# Reading a minibinder interface through its substitutions

The target is a bacterial SCP2 domain-containing protein.

Target sequence: MAEVKVKEGEELNGLGVILKETMDKNLQDPGKYRAVEKLNASVVIRETSSRVAVTLHFRRGEIEIQNDAIERPTAYQEAGFENLAYISSGQLSPTWALLTGKMRVRGNLLTLLKISRIMVLKG

Starting minibinder sequence: MREYLASFRRALRLTSGIPERALVILRWYRAHFRDYPGPRARRVAEEIERAIDEAERLLEREGKERAREYIERFRREFDRDH

Every structure here is computed, and every verdict on binding is inferred from those models rather than measured.

## 1. Mutant I18D

Q: Is I18D predicted to turn the starting design into a better or a worse binder?

A: Neither; it stays comparable. Position 18 lies in a binder loop, where neither isoleucine nor aspartate keeps hold of the target, which may be why the new charge is tolerated. Elsewhere, binder T15 settles against target Q91, and binder R21 gains a hydrogen bond to the backbone of target G90, without a net benefit. The starting design remains the reference, the best design so far and the one each mutant is made from.

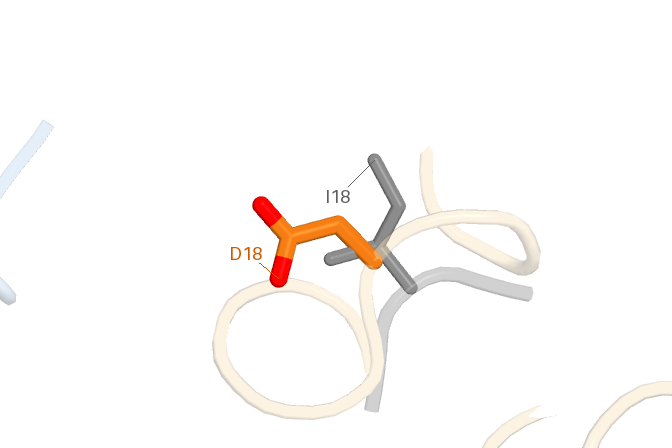
I18D, with the old side chain gray and the new one orange; target residues, blue in close-ups, are too distant to appear here. Throughout, dashed lines are the polar contacts of just the one model drawn; a bond that most other predictions lack is treated as absent in the text.

## 2. Mutant A11F

Q: Would ordering A11F be expected to give me a better binder than I have now?

A: No, a worse one. Binder A11, on helix 1, rests against target Y86, and with phenylalanine there the binder cannot be placed reliably. Alanine lets a helix approach an aromatic ring closely, so the larger side chain probably lacks room. Alanine stays.

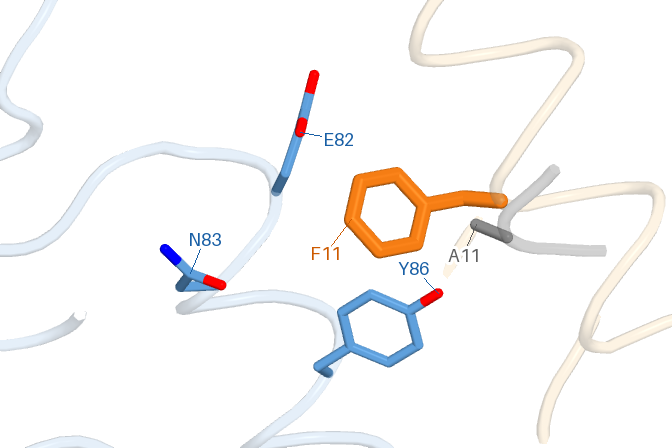
A11F with target E82, N83 and Y86.

## 3. Mutant H32S

Q: Pick the word for the predicted binding of H32S: stronger or weaker?

A: Neither; about equal. On binder helix 2, serine touches target F81 just as histidine does, and binder S7 gains a hydrogen bond to target E82. The histidine ring therefore seems dispensable, but serine offers no advantage and is not adopted.

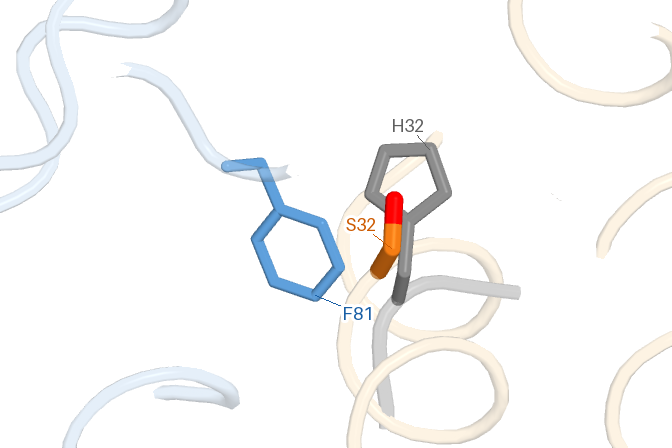
H32S beside target F81.

## 4. Mutant R27Y

Q: Is the R27Y mutant a stronger binder in the models?

A: No, it is modelled as weaker. Binder R27, on helix 2, sits close to target K25, so removing its positive charge looks helpful on paper. Yet with tyrosine the complex has no dependable arrangement. The contacts do not explain why, and arginine is retained.

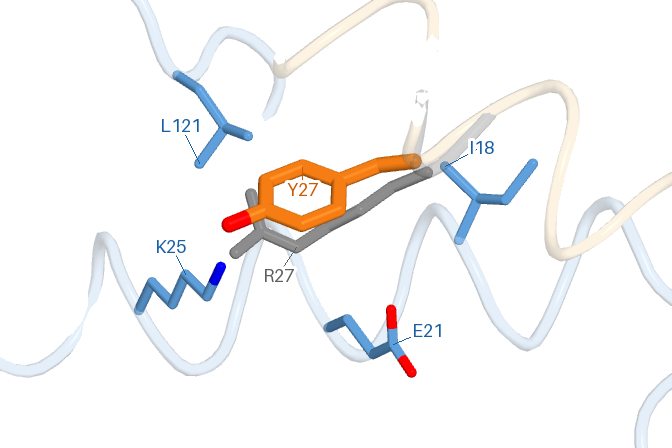
R27Y with target I18, E21, K25 and L121.

## 5. Mutant D35E

Q: Assume D35E is introduced. Is binding to the target predicted to drop?

A: No, it is predicted to stay level. Binder D35, on helix 2, hydrogen-bonds to the backbone of target G14. Glutamate, one carbon longer, keeps that bond and also leans on the glycine, while binder A31 loses its contact with it. The changes may offset each other, and the reference stands.

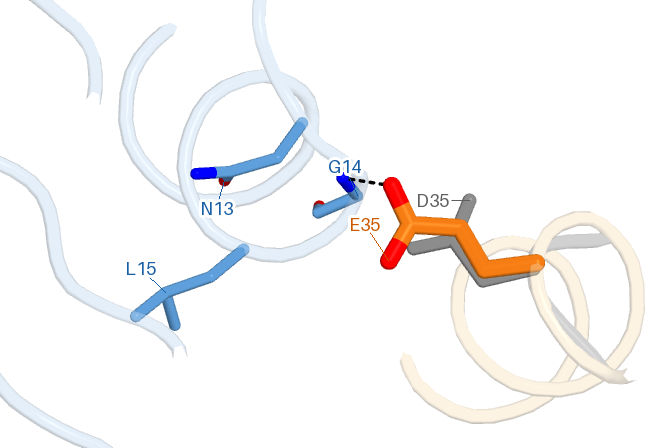
D35E with target N13, G14 and L15.

## 6. Mutant R21W

Q: A quick check on R21W: predicted gain, loss, or wash?

A: Loss. Binder R21, on helix 2, lies against target Q91, whereas the tryptophan mutant has no convincing docked position. A flexible, polar arginine plausibly suits this target loop better than a broad, rigid ring. The substitution is dropped.

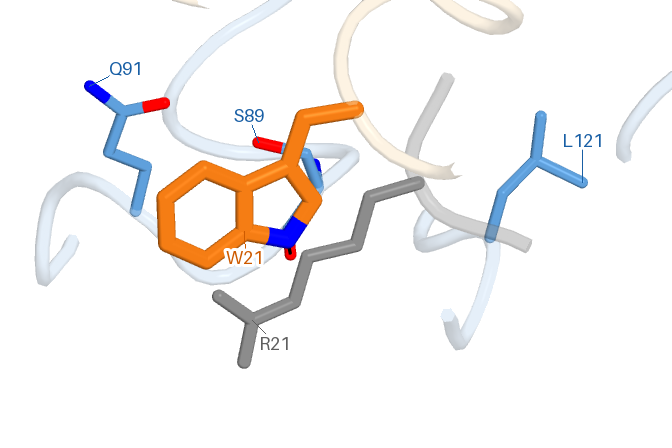
R21W with target S89, Q91 and L121.

## 7. Mutant A11H

Q: Could you assess whether A11H makes a better or a worse binder?

A: A worse binder, by prediction. The contact between this helix 1 alanine and target Y86 gives way to an uncertain placement of the binder. Polar histidine and hydrophobic phenylalanine both fare poorly here, which points to size as the shared problem. The reference keeps alanine.

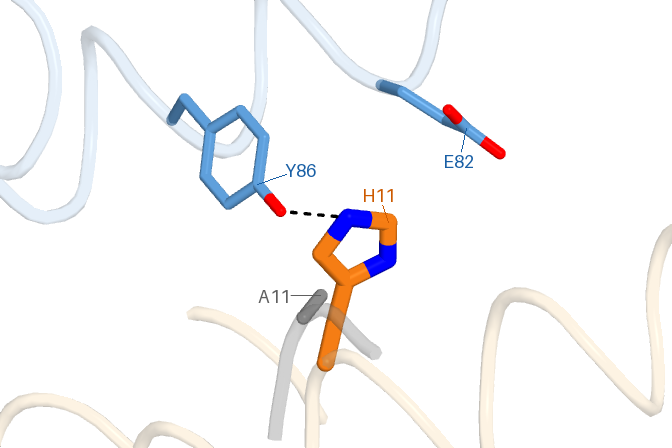
A11H with target E82 and Y86.

## 8. Mutant T15Y

Q: Should I expect a better binder if I order T15Y?

A: No, expect an equivalent one. Binder T15, on helix 1, only grazes target Q91. Tyrosine reaches farther, lying against that glutamine and hydrogen-bonding to it. Such a bond replaces bonds to water, which may be why it brings no net gain. Threonine stays.

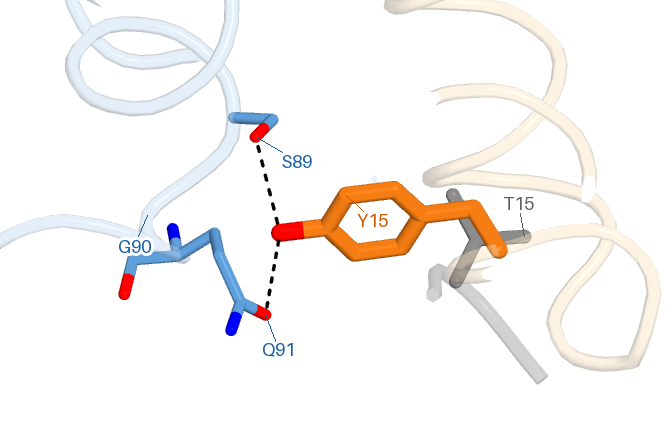
T15Y with target S89, G90 and Q91.

## 9. Mutant Y36R

Q: Which word fits the computed binding of Y36R: stronger or weaker?

A: Stronger. Neither tyrosine nor arginine at this binder loop position touches the target consistently, although binder S7 gains a hydrogen bond to target E82. That bond also appears with H32S, without benefit, so it is an incomplete explanation. An indirect effect on the binder's shape or charge is possible. Y36R is carried forward in the new reference.

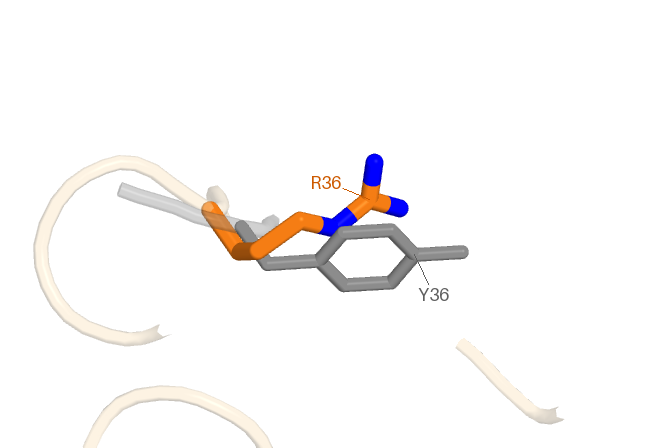
Y36R, with no target residue near enough to draw.

## 10. Mutant D35E with Y36R in place

Q: Is D35E predicted to give a stronger binder on this new background?

A: No, it is predicted to bind about as well. Glutamate again preserves the backbone hydrogen bond to target G14 and presses against that residue as binder A31 lets go. Binder T15 adds a backbone hydrogen bond with target Q91, and binder I25 meets target S89. These extra contacts do not change the verdict, so aspartate remains.

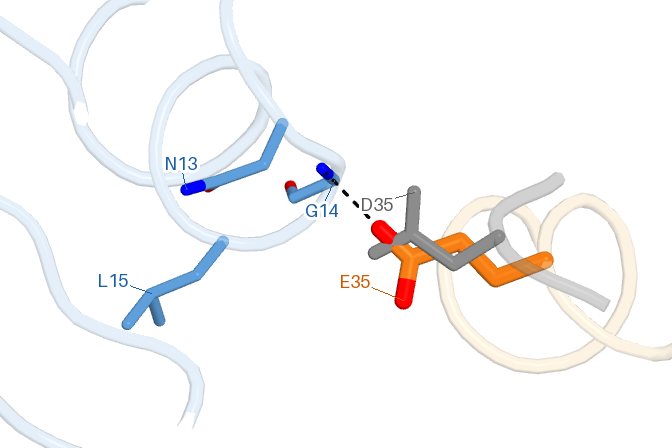
D35E alongside target N13, G14 and L15.

## 11. Mutant R30L

Q: Suppose R30L is made. Is binding predicted to drop?

A: Yes, it is predicted to drop. Binder R30, on helix 2, forms a salt bridge with target E21. Leucine cannot pair with that charge and finds no lasting contact of its own. Binder I25 picks up target S89, apparently too little to compensate. Arginine is kept.

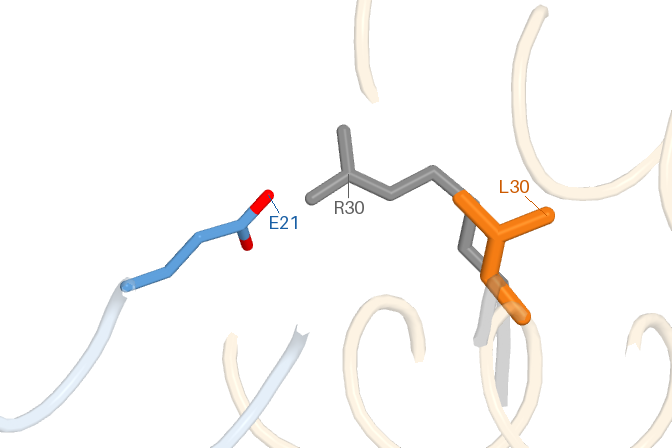
R30L beside target E21.

## 12. Mutant V24K

Q: What is the prediction for V24K: gain, loss, or wash?

A: A large loss. Binder V24, on helix 2, nestles against target S88 and S89, and with lysine the model cannot settle on a trustworthy complex. A long, charged side chain probably fits poorly in this close contact, where it would have to shed water. The reference is unchanged.

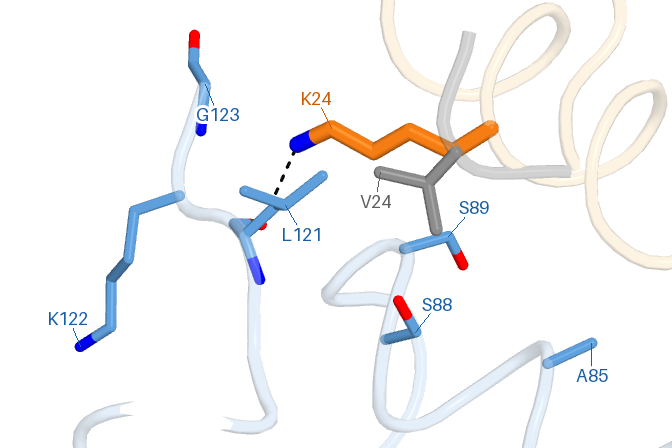
V24K with target A85, S88, S89, L121, K122 and G123.

## 13. Mutant L14R

Q: Does L14R make this a better or a worse binder in the predictions?

A: A better binder. On binder helix 1, leucine lies against target Y86. Arginine keeps that contact and adds a hydrogen bond to the backbone of target Q91. Its hydrocarbon stem likely does the leucine's job while its polar tip reaches the loop. The reference becomes Y36R + L14R.

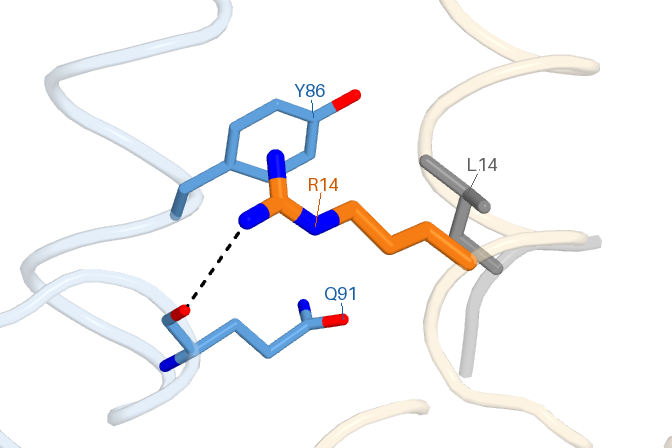
L14R with target Y86 and Q91.

## 14. Mutant I25V

Q: Would ordering I25V give me a better predicted binder than the reference?

A: No, a far worse one. Binder I25, on helix 2, sits against target A85. Valine loses that contact and merely brushes target S89 and Q91. Although it is only one carbon smaller, that reach seems essential opposite a residue as small as alanine. Isoleucine stays.

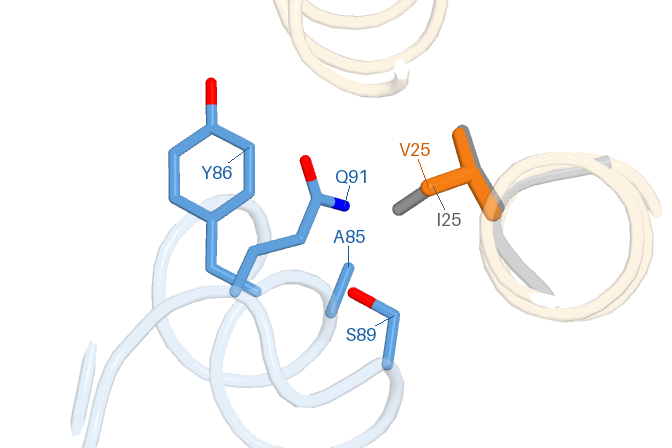
I25V with target A85, Y86, S89 and Q91.

## 15. Mutant H32M

Q: Stronger or weaker: how is H32M expected to bind?

A: Much stronger. At this helix 2 position, both histidine and methionine touch target F81. Elsewhere, binder E20 now meets target G123, and binder D35 rests on target G14. Since serine also touches F81 without helping on the starting background, flexible, nonpolar methionine may simply fit the ring better than either polar residue. The reference becomes Y36R + L14R + H32M.

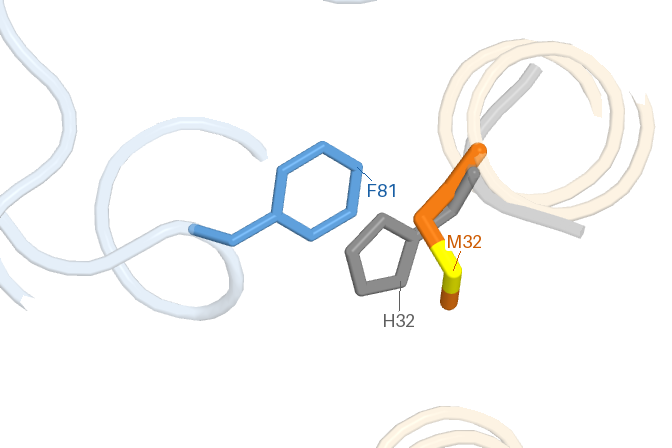
H32M beside target F81.

## 16. Mutant R40E

Q: Is the R40E mutant computed to be a stronger binder?

A: No, it is computed to be far weaker. Position 40 is on binder helix 3, and neither residue has a persistent target partner, so contacts cannot account for the result. Reversing the charge might disturb the binder's fold or its electrostatics. The substitution is discarded.

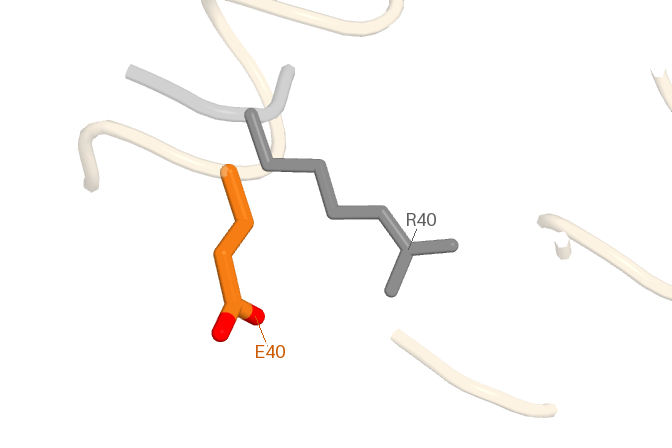
R40E, with no target residue within drawing distance.

## 17. Mutant G17R

Q: If G17R is introduced, is binding predicted to fall?

A: Yes, it is predicted to fall. Neither residue in this binder loop engages the target steadily, and a new contact between binder I25 and target Y86 does not explain a loss. Glycine allows backbone angles that other residues resist, and the loop may depend on them. Glycine is retained.

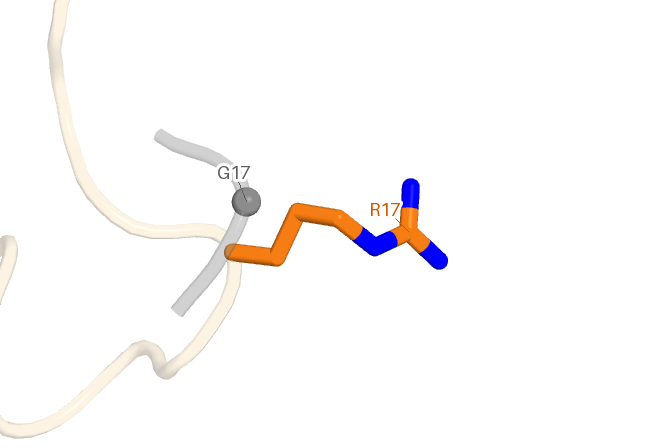
G17R, with no target residue close enough to show.

## 18. Mutant Y29L

Q: A quick check on Y29L: do the models give a gain, a loss, or a wash?

A: A large loss. Binder Y29, on helix 2, lies against target F81, while leucine holds no regular contact. Binder A31 gains target G14, and binder D35 touches target V52 and hydrogen-bonds to the backbone of target L15. These apparently cannot replace the pairing of aromatic rings, so tyrosine stays.

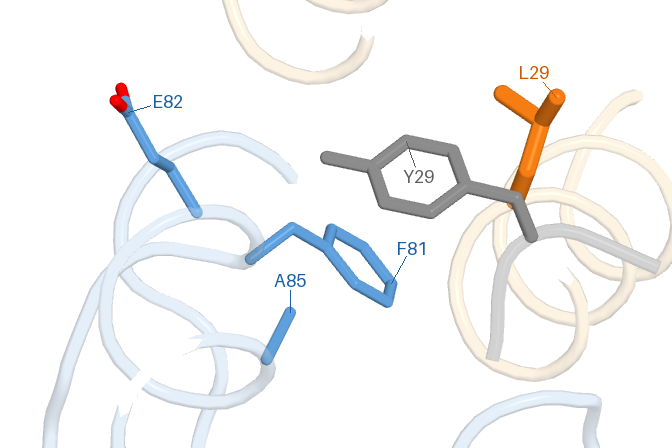
Y29L with target F81, E82 and A85.

## The best design and what the target wants

The best design carries Y36R + L14R + H32M. It is predicted to bind far better than the starting design, and its interface is modelled with confidence.

Final sequence: MREYLASFRRALRRTSGIPERALVILRWYRAMFRDRPGPRARRVAEEIERAIDEAERLLEREGKERAREYIERFRREFDRDH

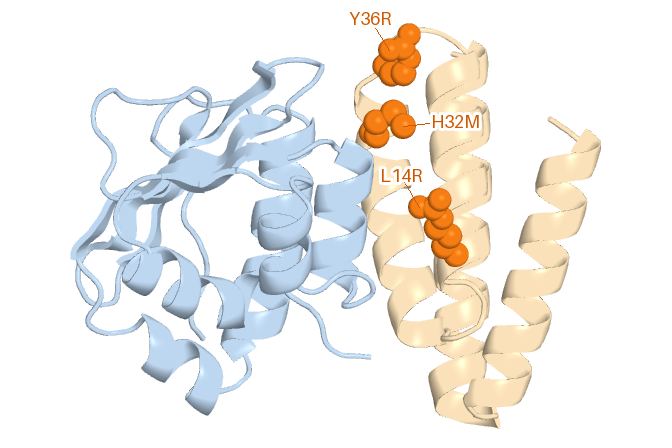
The whole final complex, with the target pale blue, the binder pale orange and the side chains of Y36R + L14R + H32M as orange spheres.

The predictions favor a binder whose helix 2 lays closely fitting nonpolar side chains on the target. Binder W28, never varied here, sits at the center, touching target L15, I18, L19, F81, L84 and A85 and hydrogen-bonding to S88. Around it, the models prefer aromatic Y29 and flexible M32 against target F81, the full reach of I25 against target A85, and compact V24 against target S88 and S89.

On binder helix 1, they favor a small A11 and a long R14 beside target Y86, although the bond from R14 to the target Q91 backbone is absent from the final model. Polar contacts complete the interface: binder R10 and S7 with target E82, binder R30 with target E21, binder R21 with target Q91, and either acidic residue at binder position 35 with the target G14 backbone.

The predictions disfavor rings at binder position 11, tryptophan at 21, lysine at 24, a shorter side chain at 25, tyrosine at 27, and leucine at 29 or 30. They also favor keeping binder G17, R36 and R40, which appear to matter despite having no steady contact with the target.